Researcher: The target is a nuclear transport factor 2 family protein from Hyphomicrobiales, possibly just one domain of it, and the binder is a nanobody.

Target: MIYEHGLIMAEGDFVMVHGRFSGNGRAAAFVAVDIVRLENGVLAEHWDVLQDEATQAGSASGLPMFGATFPA

Starting nanobody: QVQLVESGGGLVQAGGSLRLSCAASGRTISNIIMGWFRQAPGKERDIVAAIGSSNGYSYYADSVKGRFTISRDNAKNTVYLQMNSLKPEDTAVYYCNAWDFDPDTRRFSLSWGQGTQVTVSS

Here is the predicted structure of the unmutated complex.
Amino acid sequence: MIYEHGLIMAEGDFVMVHGRFSGNGRAAAFVAVDIVRLENGVLAEHWDVLQDEATQAGSASGLPMFGATFPA
Amino acid sequence: QVQLVESGGGLVQAGGSLRLSCAASGRTISNIIMGWFRQAPGKERDIVAAIGSSNGYSYYADSVKGRFTISRDNAKNTVYLQMNSLKPEDTAVYYCNAWDFDPDTRRFSLSWGQGTQVTVSS
């Protein structure tokens, strides 16, 4: 599985990373948000939310979920 | 295992500039998230900036936006923090860190440097 990361944000002890997982044998990649909480430099907690990456045909918004372009 | 060594800290007057370097070894950094944190006396270690792989997205804490720039040189396996318009409030030990993500287990592994002192005199 391959991980690409996009937007990185932080607030207080939390860091949030927008990312894409591919190469797992599925036709669609996952788009993810990973949220970690740091305590004094140590990773204390980790959550994620994943969704199948939409193609242009399947997109309600008309905008890519990750990056600038829709997947093929 | 990635090993990280920070350099470039020192004493500088307010309004001055420094460039911190973070040399990585044991692992290429081209596809991992790299960050700079800082710790002032009596305070917790706080995020300053982070940079994604290649020409990916960058994050800056509000207190440093417009003054600090994180960058990477993958050929040198090195991350930089250009610090301009320094203030006494920027005085801290600055730490480089690496966020190595294992996509198969979906776990982050955090690595830290030893830190470099930055002191900004008024």

Numbering is sequential along each chain, with no antibody scheme. Where is the site?

Modeller: It lies mostly on the target's strands, where hydrophobic residues such as Ile8, Phe21 and Val36 sit alongside His5 and the acidic Asp34 and Asp48. The structures are computed, so every binding effect here is a prediction rather than a measurement.

Researcher: In the binder's CDR3, Leu110 rests against target Leu43. What's Leu110 to Gly likely to do to binding?

Modeller: Likely diminish it. No reliable pose emerges, but glycine removes a hydrophobic side chain and may loosen the loop. The starting design remains the parent, the best so far, on which each trial builds.

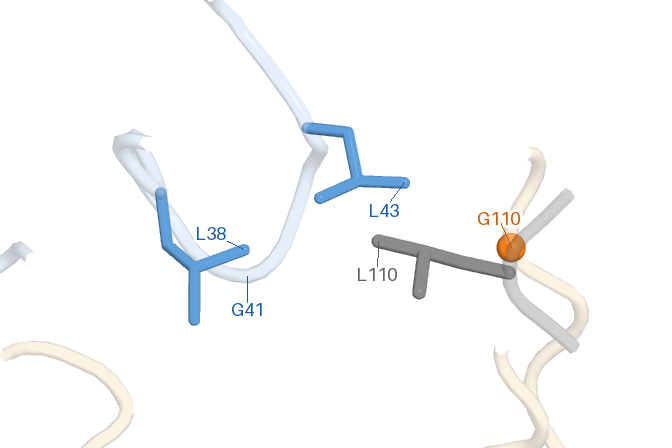
Binder Leu110 to Gly, with the old side chain gray, the new residue orange, and target Leu38, Gly41 and Leu43 blue. Throughout, dashed lines are the polar contacts of just the one model drawn; the description keeps to bonds found in a majority of the models.

Researcher: CDR3's Phe101 touches target Tyr3 and Phe21. If I introduce Phe101 to Lys, does binding go down?

Modeller: No, it is predicted to hold steady. Lysine keeps both contacts and forms a salt bridge with target Asp34, while binder Arg106 loses its own bridge to that residue. The exchange may cancel out, and the parent stays.

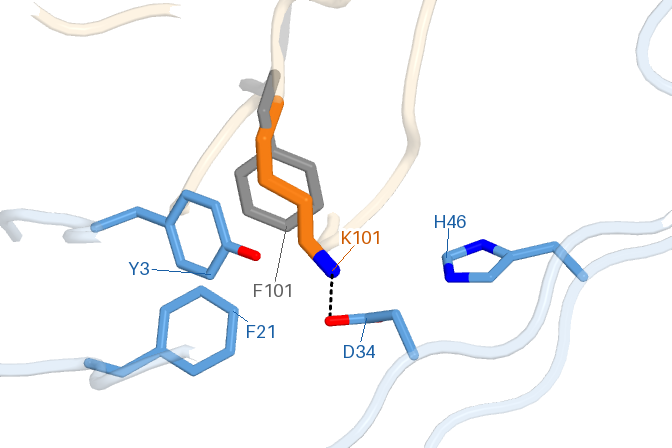
Phe101 to Lys, with target Tyr3, Phe21, Asp34 and His46.

Researcher: In CDR2, Tyr57 lies on target Gly6 and Leu7. Binder Tyr59 covers target Ile8, Met9 and Ala10, hydrogen bonding to Ala10's backbone. Can I order Tyr57 to Phe with Tyr59 to Asp without worrying about losing binding?

Modeller: No, binding likely drops, so both tyrosines stay. The pose is too uncertain to read. A short, charged aspartate probably suits that hydrophobic stretch poorly, though this trial cannot separate the substitutions.

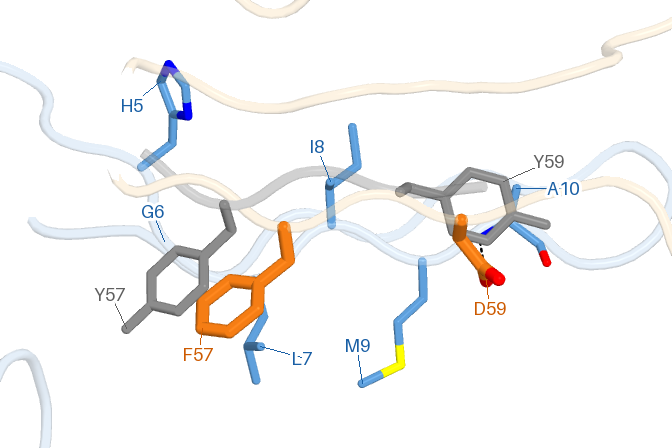
Tyr57 to Phe and Tyr59 to Asp, with target His5 through Ala10.

Researcher: Tyr59 to Lys alone, over that same stretch: good idea or bad idea for binding?

Modeller: Bad idea; predicted binding drops, again without a dependable pose. Both charged replacements appear in weaker designs, which suggests the tyrosine ring is worth keeping.

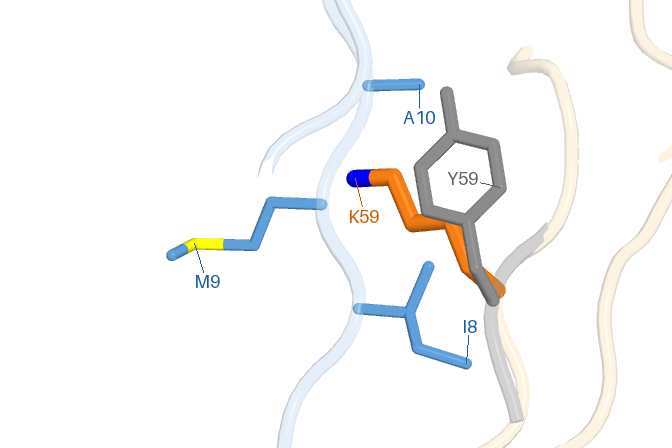
Tyr59 to Lys, with target Ile8, Met9 and Ala10.

Researcher: CDR3's Asp104 only grazes target Met1. Give a verdict on Asp104 to Met: tighter, looser, or same binding?

Modeller: Same, by prediction. Methionine finds no lasting contact, so this position seems peripheral, and the parent is unchanged.

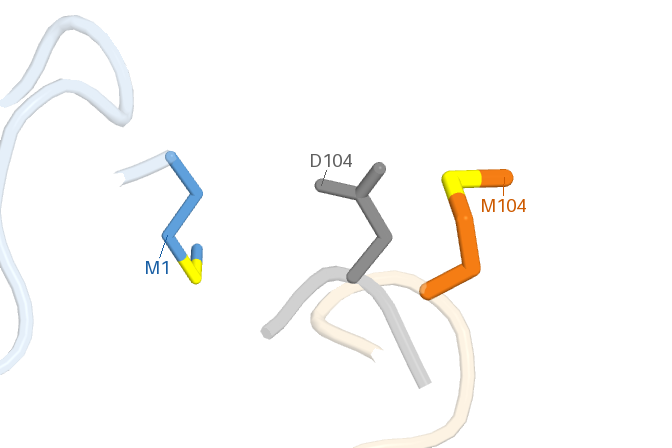
Asp104 to Met, with target Met1.

Researcher: CDR3's Phe108 sits against target Asp34, Val36 and His46. Does Phe108 to Arg make the association less stable?

Modeller: Yes, it is expected to become less stable, and the binder cannot be placed with confidence. Despite the nearby acid, this spot probably prefers a hydrophobic ring to a positive charge. Phe108 stays.

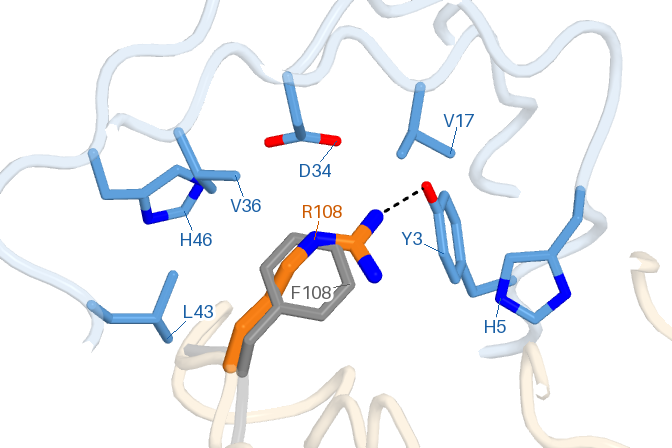
Phe108 to Arg, with target residues including Asp34, Val36 and His46.

Researcher: CDR2's Ser53 hydrogen bonds to target His5, and binder Phe101 contacts target Tyr3 and Phe21. What are Ser53 to Met and Phe101 to Met together likely to do to binding?

Modeller: Likely enhance it, and this becomes the parent. Met101 keeps both partners. Met53 only brushes His5, but binder Ile32, Ser54 and Asn55 gain hydrogen bonds to that histidine. Those may outweigh losing binder Arg106's bridge to target Asp34 and binder Leu110's packing against target Leu43. Neither substitution can take the credit alone.

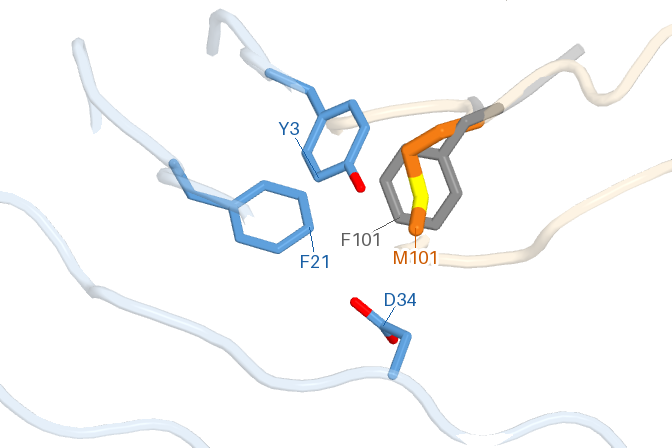
Phe101 to Met, with target Tyr3, Phe21 and Asp34.

Researcher: CDR1's Asn31 lightly touches target Tyr3 and His5. So if I introduce Asn31 to Lys, does binding go down?

Modeller: No, modelled binding holds steady. Lysine merely skims His5 and apparently finds no partner for its charge, so it is not adopted.

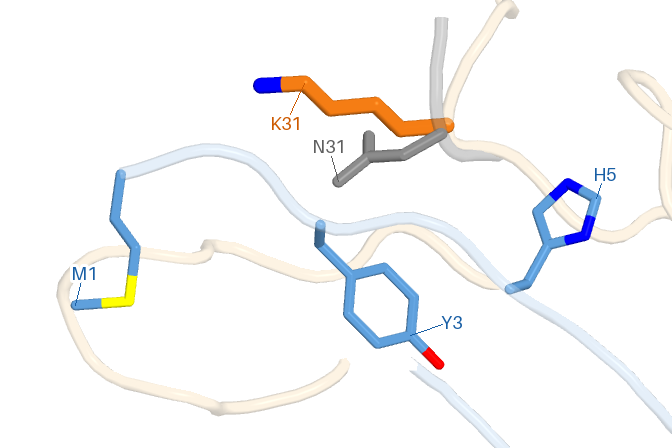
Asn31 to Lys, with target Met1, Tyr3 and His5.

Researcher: In CDR2, Ala50 contacts target Ile8, and Asn55 hydrogen bonds to target His5's backbone and side chain. Can I order Ala50 to Val with Asn55 to Ser without losing binding?

Modeller: Yes, binding is expected to hold steady. Valine still meets Ile8, and serine still bonds to His5. Binder Leu110 regains target Leu43, while binder Ser54 and Asp104 lose hydrogen bonds. Gains and losses seem to balance, and the parent stays.

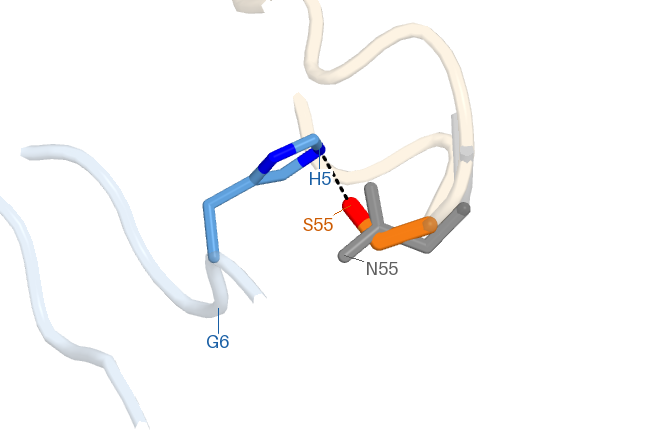
Asn55 to Ser, with target His5 and Gly6.

Researcher: Take that same Asn55, bonded to target His5. Asn55 to Pro: good idea or bad idea?

Modeller: Good idea; predicted affinity rises, making this the parent. Proline has no persistent target contact, and binder Ile32, Ser54 and Asp104 lose hydrogen bonds. However, binder Asn31's backbone now bonds to His5, binder Met53 settles against it, and binder Phe108 reaches target Tyr3. Proline restricts the backbone, so it may help by shaping CDR2.

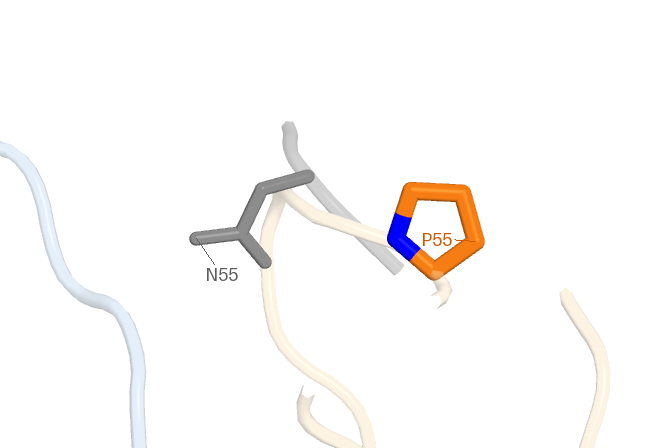
Asn55 to Pro, with the old binder overlaid on the new pose and no target residue near enough to draw.

Researcher: In CDR3, Pro103 now contacts target Met1, Ile2 and Phe21, while Leu110 grazes target Leu38, Gly41 and Leu43. Your verdict on Pro103 to Thr with Leu110 to Tyr: tighter, looser, or same?

Modeller: Looser, as computed, so neither is kept. Threonine meets target Met1 and Tyr3, and tyrosine meets Leu43, but binder Phe108 loses target Val36 and His46. Either substitution could be shifting the loop.

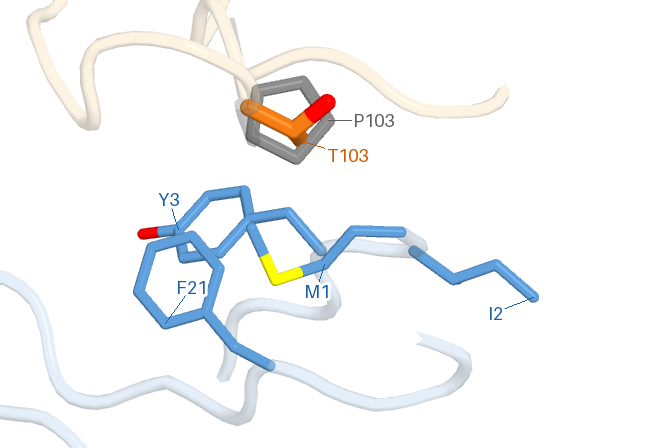
Pro103 to Thr, with target Met1, Ile2, Tyr3 and Phe21.

Researcher: CDR2's Gly52 scarcely reaches target His5 and Ile8. Does Gly52 to Ser make the association less stable?

Modeller: No, the modelled association becomes more stable, and this is the new parent. Serine fits against target His5, Gly6 and Ile8 and hydrogen bonds to Gly6's backbone, while binder Ser54 gains a bond to His5's backbone. It likely fills a small gap where the strand offers a polar partner.

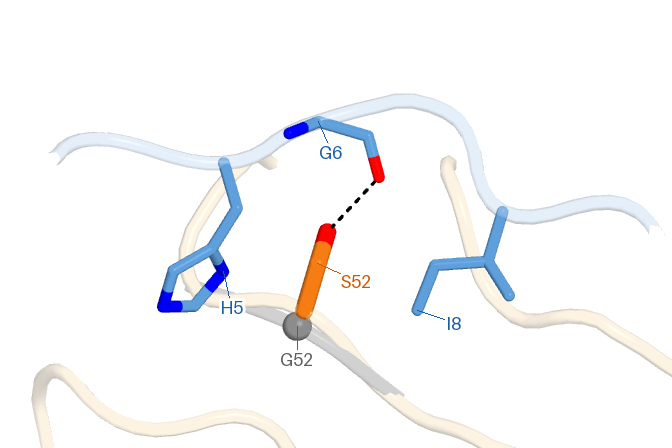
Gly52 to Ser, with target His5, Gly6 and Ile8.

Researcher: CDR2's Ser58 has no consistent target contact. What's Ser58 to Thr likely to do to binding?

Modeller: Likely nothing. Threonine doesn't engage the target either, which presumably explains it. The parent keeps serine.

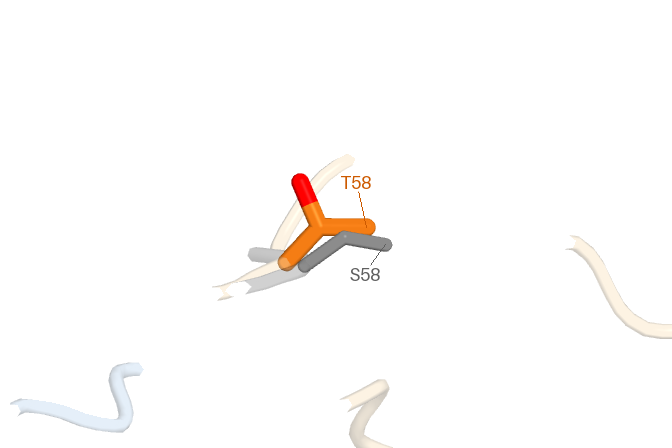
Ser58 to Thr, with no target residue near enough to draw.

Researcher: Binder Asn31 bonds to target His5 through its own backbone, and binder Ser54 bonds to His5's backbone. If I introduce Asn31 to Thr and Ser54 to Asn, does binding go down?

Modeller: No, it holds steady in the prediction, leaving the parent as it is. Threonine preserves the backbone bond, while Asn54 only brushes His5, so Ser54's bond looks dispensable.

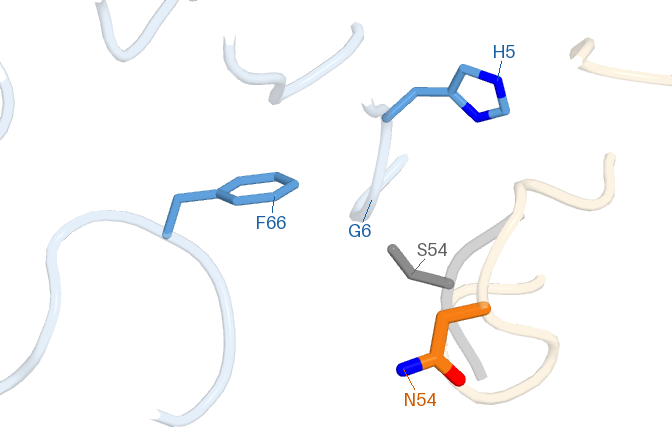
Ser54 to Asn, with target His5, Gly6 and Phe66.

Researcher: Binder Leu110 still skims target Leu38, Gly41 and Leu43. Can I order Leu110 to Tyr alone without worrying about binding?

Modeller: No, binding likely drops, so leucine stays. Tyrosine presses on Leu43, and binder Ser54 loses its bond to target His5, but the previous trial tolerates that loss. The contacts don't clearly explain this; the ring may be too bulky. Tyrosine could also account for the drop when paired with Pro103 to Thr.

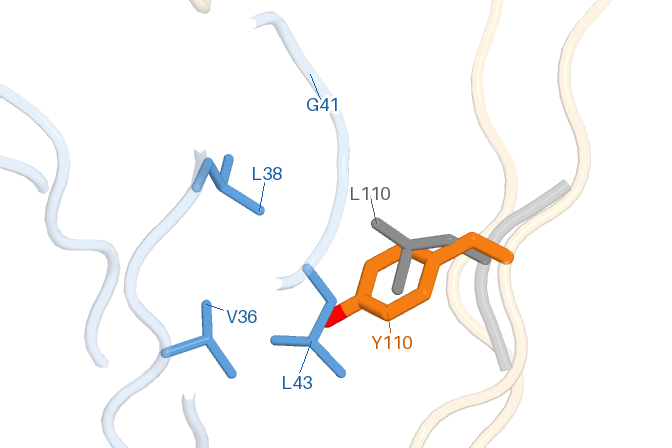
Leu110 to Tyr, with target Val36, Leu38, Gly41 and Leu43.

Researcher: Back to binder Asn31 and its backbone bond to target His5. Asn31 to Thr alone: good idea or bad idea?

Modeller: Neither, really. Computed binding holds steady, and the parent stays. The bond survives, probably because it needs no particular side chain, though binder Pro103 slips off target Ile2.

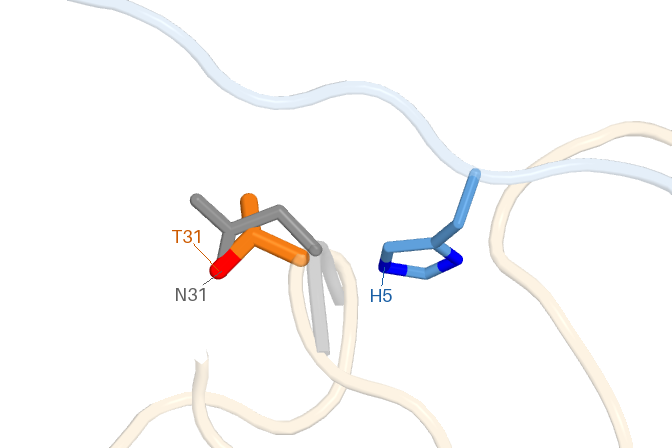
Asn31 to Thr, with target His5.

Researcher: Binder Ser54 bonds to target His5's backbone, and binder Leu110 sits loosely by target Leu43. Give a verdict on Ser54 to Asp with Leu110 to Ile: tighter, looser, or same?

Modeller: The same is predicted, so neither carries forward. Aspartate just grazes His5, and isoleucine rests on Leu43. Set beside glycine and tyrosine, this suggests that position 110 suits a medium aliphatic side chain.

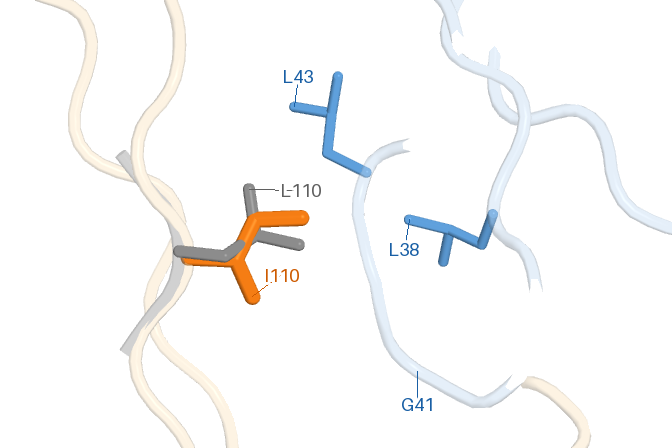
Leu110 to Ile, with target Leu38, Gly41 and Leu43.

Researcher: Binder Met101 lies against target Tyr3 and Phe21. Does Met101 to Asn make the association less stable?

Modeller: Yes, predicted stability falls, so methionine stays. Asparagine keeps Tyr3 but loses Phe21, and binder Phe108 loses Tyr3. Phenylalanine, methionine and lysine all offer a longer nonpolar surface, which seems necessary to span both target rings.

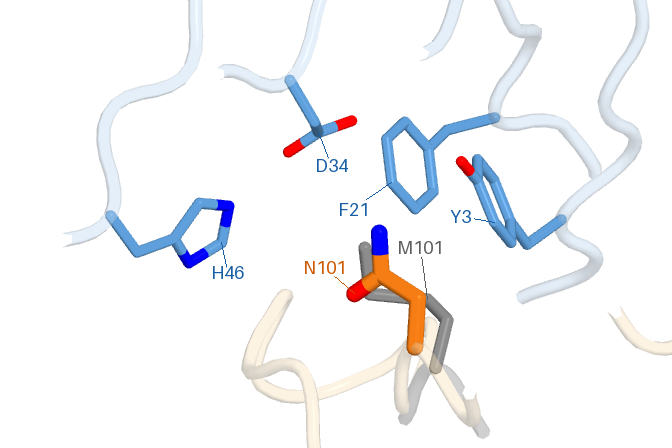
Met101 to Asn, with target Tyr3, Phe21, Asp34 and His46.

Researcher: Which design is best overall?

Modeller: The one carrying Gly52 to Ser, Ser53 to Met, Asn55 to Pro and Phe101 to Met. It is predicted to be a far better binder than the start, with moderate confidence in its interface.

Final nanobody: QVQLVESGGGLVQAGGSLRLSCAASGRTISNIIMGWFRQAPGKERDIVAAISMSPGYSYYADSVKGRFTISRDNAKNTVYLQMNSLKPEDTAVYYCNAWDMDPDTRRFSLSWGQGTQVTVSS

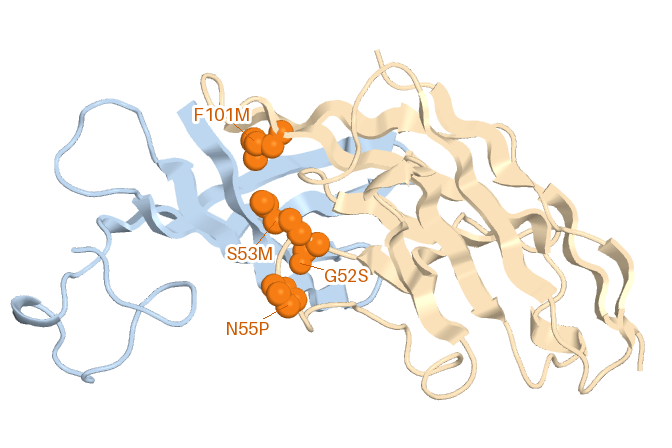
The whole final complex, with the target pale blue, the binder pale orange, and side chains that differ from the start as orange spheres.

Researcher: So what does this target want from a binder?

Modeller: The predictions favor hydrophobic cover across the strands, with hydrogen bonds around target His5 and Gly6. In CDR2, that means a small polar Ser52, a proline at 55 that probably shapes the loop, and an aromatic Tyr59 over target Ile8 to Ala10. Binder Met53 contacts His5, though its own contribution is unresolved.

In CDR3, they favor a long, largely nonpolar side chain at 101 across target Tyr3 and Phe21, a ring at 108 against target Val36 and His46, and leucine or isoleucine at 110. Binder Ile33 and Trp99 add hydrophobic contacts, and binder Arg106 pairs with target Asp48, but no trial tests them. The substitutions tried at binder positions 31, 50, 54, 58 and 104 change little.

The predictions argue against a charge at 59, arginine at 108, a short polar residue such as asparagine at 101, and either glycine or bulky tyrosine at 110.